Fitting a helical minibinder to a Streptomyces transcriptional regulator

The surface covered by the binder ran across several helices and loops of the target, a helix-turn-helix transcriptional regulator from Streptomyces, and mixed nonpolar side chains with histidines and charged residues. All structures and outcomes described here came from a prediction model rather than from measurement, and real binding may differ.

Target sequence: MKIAGKLAQGMSTAKAAAELGLSEGTVAIQMSHGNRRAGVRHRHALVHACYVTEQLARPEPTAPPPGGVDDTETKILWSLALDGTYAEIAQHCGLSRDAMKKRIRALRARWGAEHDPHLIALGWMFGVLDASHGTGSHQVT

Starting binder, 77 residues: SEFLKKILKKLRAMEQFLKERLKFANKMSNFLMKERASGGKSPELTKQIDNITKNIREIRSALITVRRQIREVEKLL

Structure prediction before any mutation:
Amino acid sequence: MKIAGKLAQGMSTAKAAAELGLSEGTVAIQMSHGNRRAGVRHRHALVHACYVTEQLARPEPTAPPPGGVDDTETKILWSLALDGTYAEIAQHCGLSRDAMKKRIRALRARWGAEHDPHLIALGWMFGVLDASHGTGSHQVT
Amino acid sequence: SEFLKKILKKLRAMEQFLKERLKFANKMSNFLMKERASGGKSPELTKQIDNITKNIREIRSALITVRRQIREVEKLL
Repeated sequence: MKIAGKLAQGMSTAKAAAELGLSEGTVAIQMSHGNRRAGVRHRHALVHACYVTEQLARPEPTAPPPGGVDDTETKILWSLALDGTYAEIAQHCGLSRDAMKKRIRALRARWGAEHDPHLIALGWMFGVLDASHGTGSHQVT
Repeated sequence: SEFLKKILKKLRAMEQFLKERLKFANKMSNFLMKERASGGKSPELTKQIDNITKNIREIRSALITVRRQIREVEKLL
């Protein structure tokens, strides 16, 4: 999944298309096929799925996240990785939609994430996200 | 073969991802169904219920596919 790898580096879809010699329309079709195969609705969840299945090489975390990460931000990251909508994430975290958006914006700024797919990749690089997601620590019970 | 074992590991990882997604989606569906049972009828609530219901169907369909693929690979090992 070469397009997902470009997004994981922080590239826009336009730049990823240019680097791969593809039209933006072809990129959209290929991303849609990837989403459908992974059963996800969002590109950032596709990036997570690609790390889980090792279609993208999993990074080895060597540094802590810049400025740390709190429990709410961790829940947001895992909810994004699990393909939650912003409404679902806000409810899961016990936040208003506006408060949740502010937290995502601040986290992206602190980590230097260009977009949500890049934020997921950084979550893997800093060791906040991994393949053991949902073994109970991020669920009701 | 080592190739088939690598494929199997990736399929099991995808299955686990889909199971965790299903747990998350079911949790959200339960919250929304409780809201509707308490008398909620807003257009936003109706749309959220429709969206999560479709999402659950899609996750379950993907799980069926992945589980079939796992069985096929296991037969070749």

The binder's first helix made most of the contacts. Its F17 lay against target V40, H48, A49, L82 and H133, its R21 reached the loops around target G39 and D83, and its F24 and M28 met target H92. Each mutant was compared with the best design so far, called the template.

Mutant 1 made the edits K10Q, F31K and L32F in the first helix, and its predicted affinity was higher. Binder L32 had only grazed target Q91, whereas the larger F32 rested against both E88 and Q91. Binder K31 kept the old contact with target Q91 and added a hydrogen bond to the backbone of H92, while Q10 of the binder stayed at the fringe. Better coverage around target Q91 probably helped, though no edit was tested alone. All three entered the template.

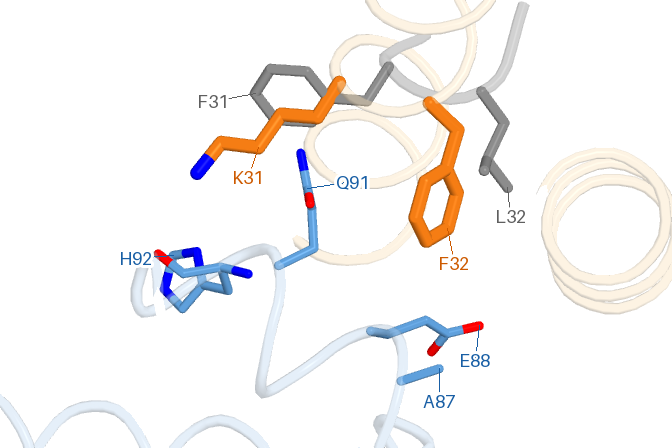
Binder edits F31K and L32F, with old side chains in gray and new ones in orange, beside target A87, E88, Q91 and H92 in blue. Each close-up shows one of several predicted models, with close polar atoms joined by dashes; the text counts only contacts that most of the models share.

Mutant 2, with K9R and R21Q, had much lower predicted affinity. In the template, binder K9 formed a salt bridge with target E54, and binder R21 formed one with target D83 while hydrogen-bonding to the G39 backbone and lying along V40 and L82. The mutant could not be placed reliably on the target. Since K9R preserved charge, the shorter, neutral glutamine seemed the likelier cause.

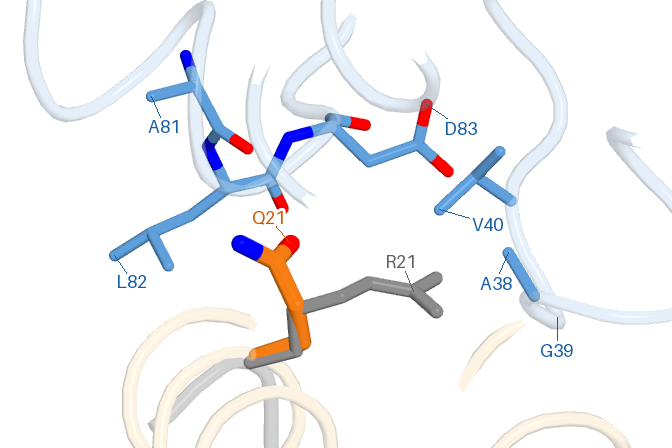
R21Q overlaid on the template's pose, near target G39, V40, L82 and D83.

Mutant 3 paired R21A with M28N, a combination predicted to be very harmful. No dependable binding arrangement emerged. Alanine could not reproduce the arginine's polar contacts, and asparagine was a short, polar replacement for a methionine that had rested on target E88, Q91 and H92. Either loss might have mattered.

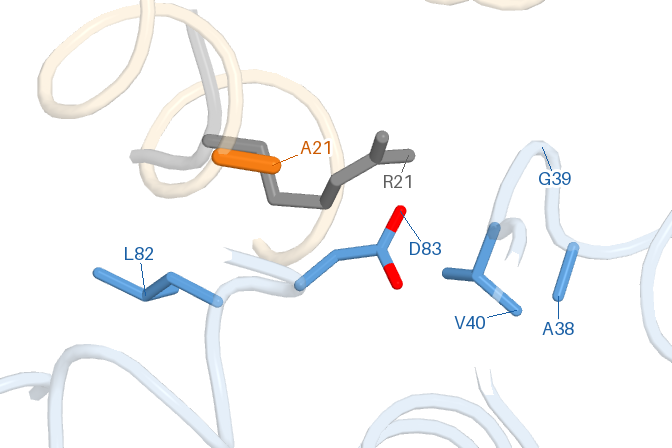
R21A superimposed on the template's pose, with target G39, V40, L82 and D83.

Mutant 4 introduced F17Y and I52V, which together were predicted to be helpful. Binder Y17 kept the ring against target H48, A49 and L82, exchanged a contact with V40 for one with H133, and hydrogen-bonded to the A81 backbone. Tyrosine plausibly suited this site by adding a polar anchor to a ring that already fitted. Binder position 52, in the second helix, only brushed target E88 before and after, and binder F24 lost touch with target G84. Both edits were carried forward.

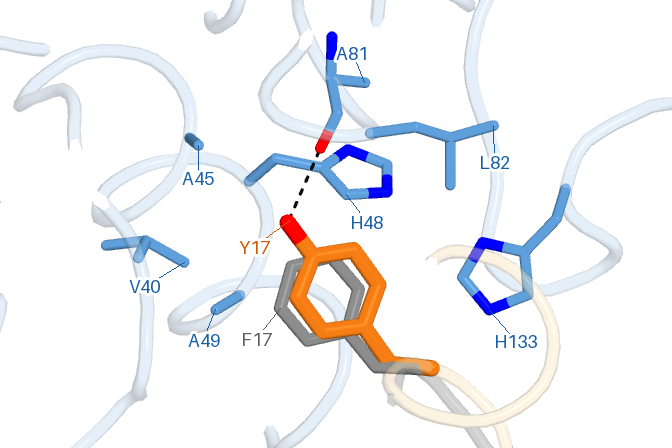
F17Y among target V40, H48, A49, A81, L82 and H133.

With Y17W, E20Q and V52P, mutant 5 had far lower predicted affinity. Binder W17 still bonded to the backbone of target A81 but traded L82 for V40, and binder M14 lost target A38. Binder Q20 kept target H133 and added T135, while binder P52 made no lasting contact. These modest shifts did not readily explain so large a drop. Proline may have disturbed the second helix, or the bulkier ring may have fitted poorly.

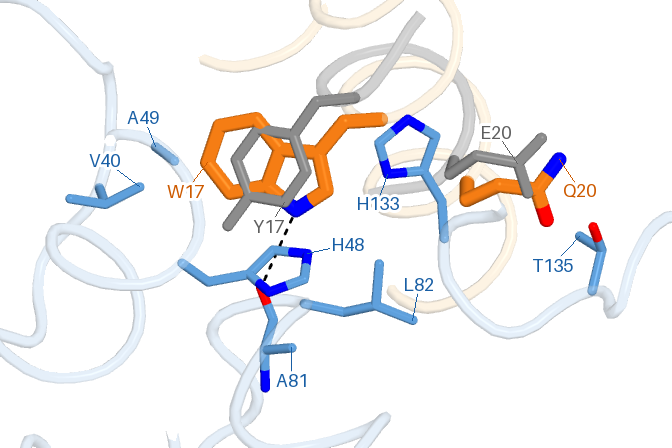
Y17W and E20Q beside target V40, H48, A81, L82, H133 and T135.

Mutant 6 combined Q10G, A13H and R21N, and the set was predicted to be strongly harmful. Binder Q10 had leaned on target T53, and binder A13 on target V52 and T53, but the mutant's position was too uncertain to assign new contacts. Glycine could have loosened the helix, histidine could have crowded a site that suited alanine, and asparagine lacked the arginine's reach and charge.

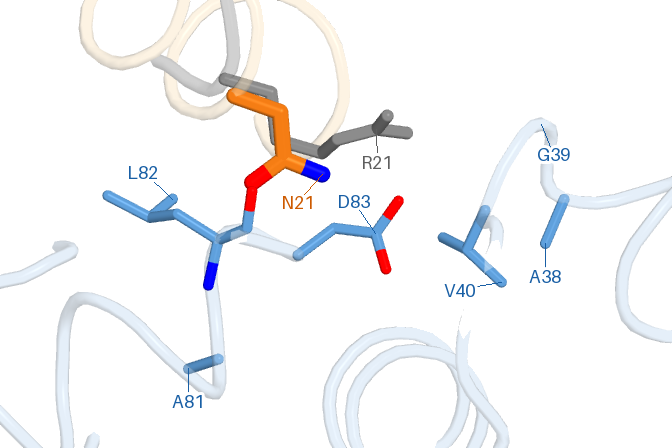
R21N laid onto the template's pose, near target G39, V40, L82 and D83.

In mutant 7, E20D and R21H brought predicted affinity sharply down. Again the model found no trustworthy placement. Aspartate shortened the side chain that had met target H133, and histidine, compact and usually uncharged, was probably unable to span target G39, L82 and D83 as arginine had.

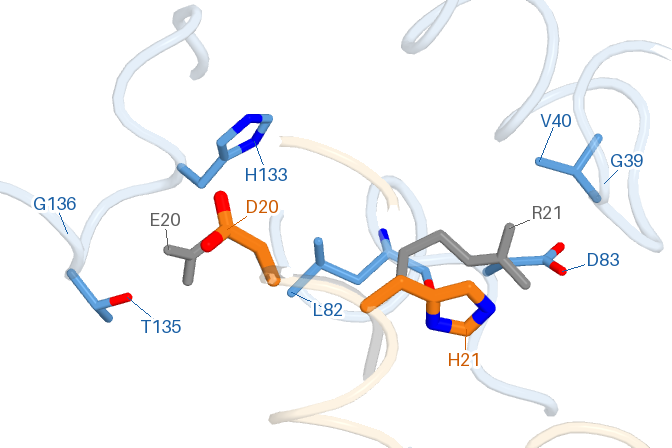
R21H and E20D overlaid on the template's pose, with target G39, L82, D83 and H133.

Mutant 8 carried L18Q and R21K, and predicted affinity rose. Binder L18 had hardly reached target A38, but glutamine hydrogen-bonded to its backbone. Binder K21 bonded to the backbone of target A38 and G39 and still lay along V40 and L82, although the D83 salt bridge and the bond to L82 were gone. That salt bridge was therefore dispensable in this setting. What lysine shared with arginine, a long nonpolar stem ending in a positive hydrogen-bond donor, appeared more important. Both edits joined the template, with the credit undivided.

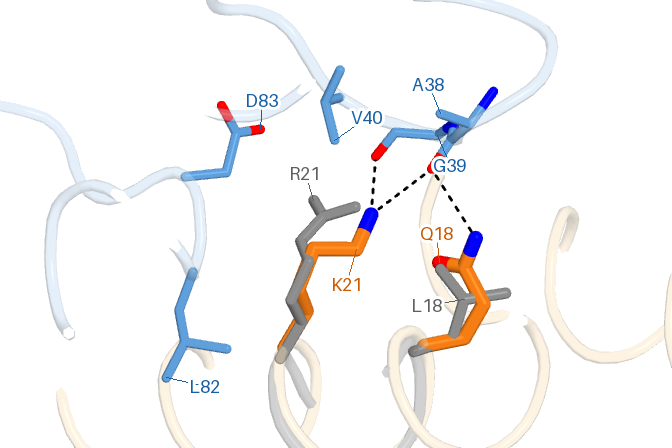
R21K and L18Q beside target A38, G39, V40, L82 and D83.

The edits of mutant 9, F32Y, E44L and E58V, were predicted to be very harmful. The binder settled in a different orientation. Its residue 32 left target E88 and Q91 and merely skimmed D83. In its second helix, L44 met target G39 and R41 where glutamate had paired with R97, and its residue 58 moved from near target R41 to H133. Replacing two charges with nonpolar groups may have removed an anchor and encouraged a competing arrangement.

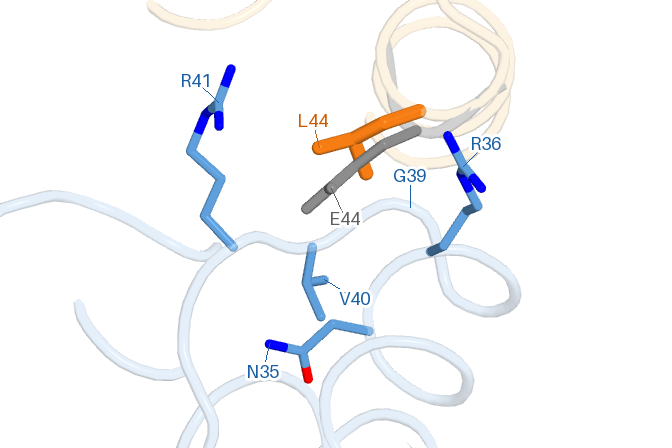
E44L near target G39, V40 and R41, with the template binder laid onto the mutant's pose.

For mutant 10, containing Y17F and F24L, predicted affinity was much lower. Binder F17 kept the same neighbors but lost the hydrogen bonds that tyrosine made in this template to the backbone of target A45 and A81. Binder L24 touched target S79, L82 and H92, as phenylalanine had. New contacts from binder M28 to target I89 and from binder K31 to target H92 did not compensate. Together with mutant 4, this pointed to the tyrosine hydroxyl, though the smaller side chain at binder position 24 could also have contributed.

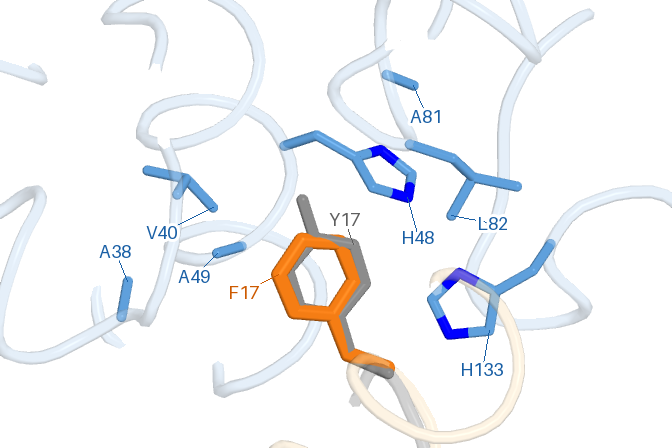
Y17F among target V40, H48, A49, A81, L82 and H133.

Mutant 11 made the edits I7Q and M28L, which were predicted to be harmless. Binder position 7 had no stable partner on the target in either form, and leucine took over the methionine's contacts with target E88 and H92, suggesting that a similar nonpolar side chain sufficed. Binder Q48 lost its contact with target A87. With no clear gain, the template was retained.

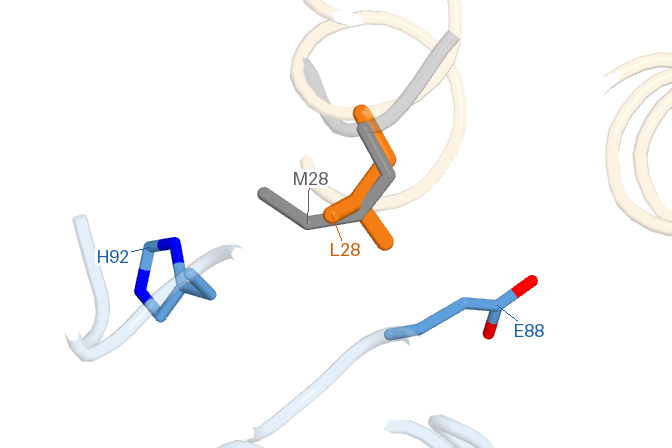
M28L beside target E88 and H92.

Mutant 12 joined E20A to M28L and left predicted affinity about the same. Binder E20 had rested on target H133, whereas alanine only grazed H133 and L82. Binder L28 again met target E88 and H92, and binder Q48 again parted from target A87. The glutamate apparently contributed little, which shifted suspicion in mutant 7 toward R21H. Neither edit was kept.

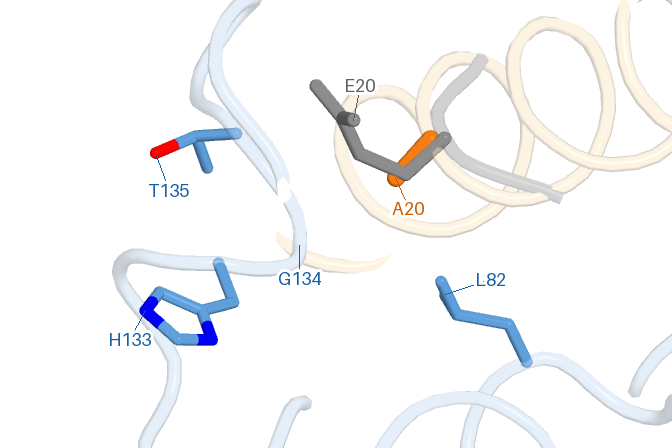
E20A near target L82, H133, G134 and T135.

Mutant 13, bearing Q18L and K31M, had far lower predicted affinity. The binder lay differently on the target. Its L18 could not make the glutamine's hydrogen bond to target A38 and found no steady partner, while its residue 31 moved from target Q91 to W78 and H133. The two polar side chains may have helped set the orientation, but their roles were not separated.

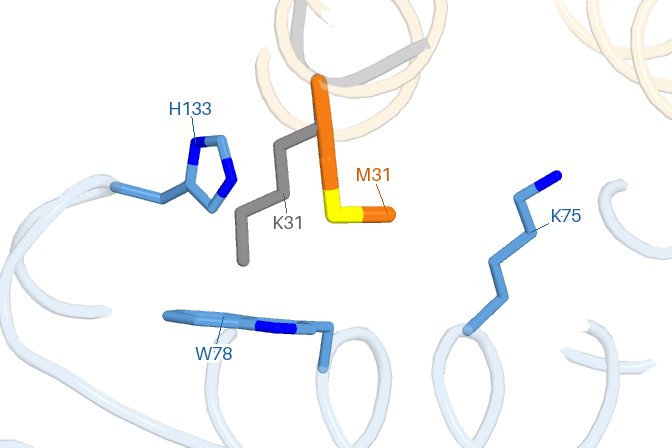
K31M near target K75, W78 and H133, with the template binder superimposed on the mutant's pose.

Mutant 14 placed K47Q, Q48D and V66T in the second helix, with essentially no change in predicted affinity. Binder D48 exchanged the contact with target A87 for a salt bridge with R97. Binder position 47 remained unengaged, and binder T66 just brushed target R37. Elsewhere, binder Q18 and N55 gained hydrogen bonds to the target's R37 backbone and R41, respectively, while binder K21 lost its bond to target G39. Gains and losses may have cancelled, and the template stood.

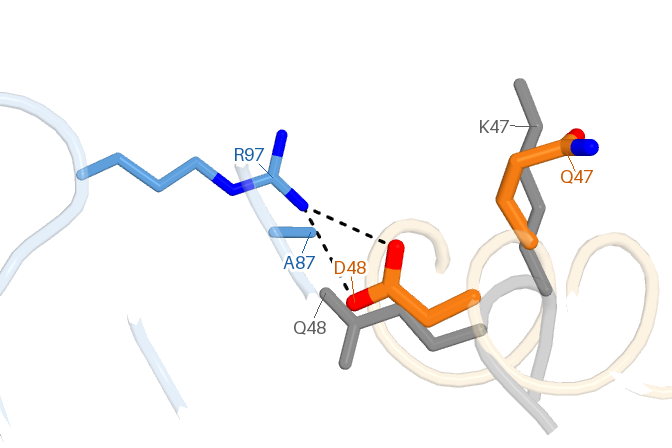
Q48D and K47Q with target A87 and R97.

Mutant 15 used Q18F, K21P and E58L, a set predicted to be severely harmful. The binder shifted to another surface, with its F18 on target F126, its P21 on target T62, and its L58 among target P59, A121, L122 and M125. Neither new side chain in the first helix could donate the former hydrogen bonds around target A38 and G39, and proline may also have bent that helix.

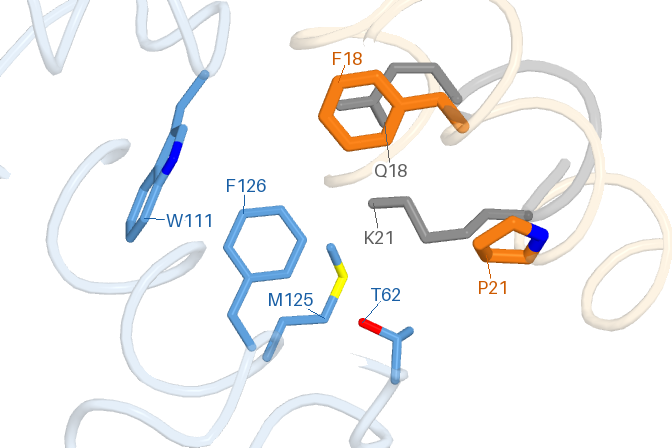
K21P and Q18F near target T62, W111, M125 and F126, with the template binder laid onto the mutant's pose.

When A13V, F32M and Q48R were combined in mutant 16, predicted affinity fell steeply. The complex was too uncertain for its contacts to explain why. Valine may have crowded target V52, methionine removed the flat ring from target E88 and Q91, and arginine, replacing a contact with target A87, may have been repelled by target R97.

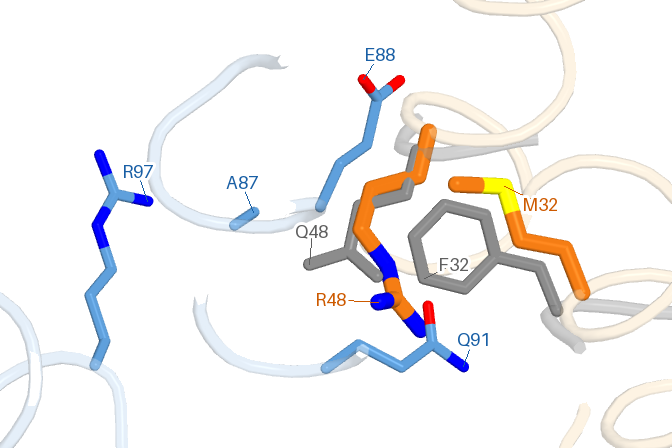
Q48R and F32M with target A87, E88, Q91 and R97.

The best design was therefore mutant 8, which had accumulated K10Q, F17Y, L18Q, R21K, F31K, L32F and I52V. Its predicted affinity was much higher than that of the starting binder, and its interface was modelled with confidence.

Final binder: SEFLKKILKQLRAMEQYQKEKLKFANKMSNKFMKERASGGKSPELTKQIDNVTKNIREIRSALITVRRQIREVEKLL

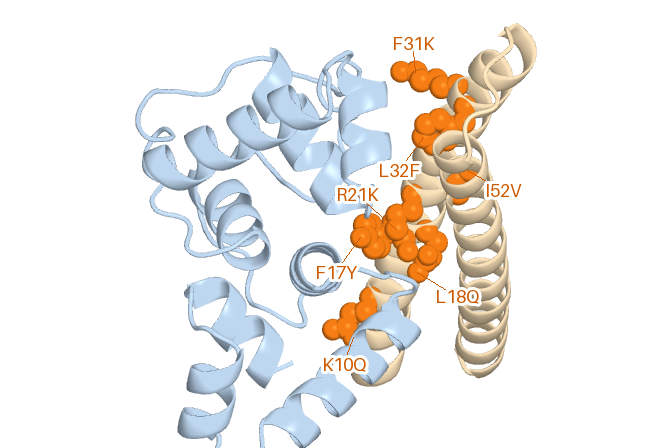
The final complex, with the target in pale blue, the binder in pale orange and side chains that differ from the start as orange spheres.

The predictions favored a first helix that combined nonpolar contact with hydrogen bonds to the target's backbone. At its center, this meant tyrosine at binder position 17, bonding to target A45 and A81, glutamine at position 18 for target A38, and a long, positive side chain at position 21 for the loop around target G39. Farther along, they favored a binder with aromatic rings at 24 and 32, methionine or leucine at 28 and lysine at 31, covering the region around target E88, Q91 and H92. A small residue at binder position 13 and salt bridges from binder K9 and E44 to target E54 and R97 accompanied this core, while binder positions 7, 20, 47 and 66 tolerated change. Although edits were always tested in groups, the predictions argued against short or neutral residues at binder position 21, prolines within the helices, and nonpolar replacements for the binder's Q18, K31, E44 and E58.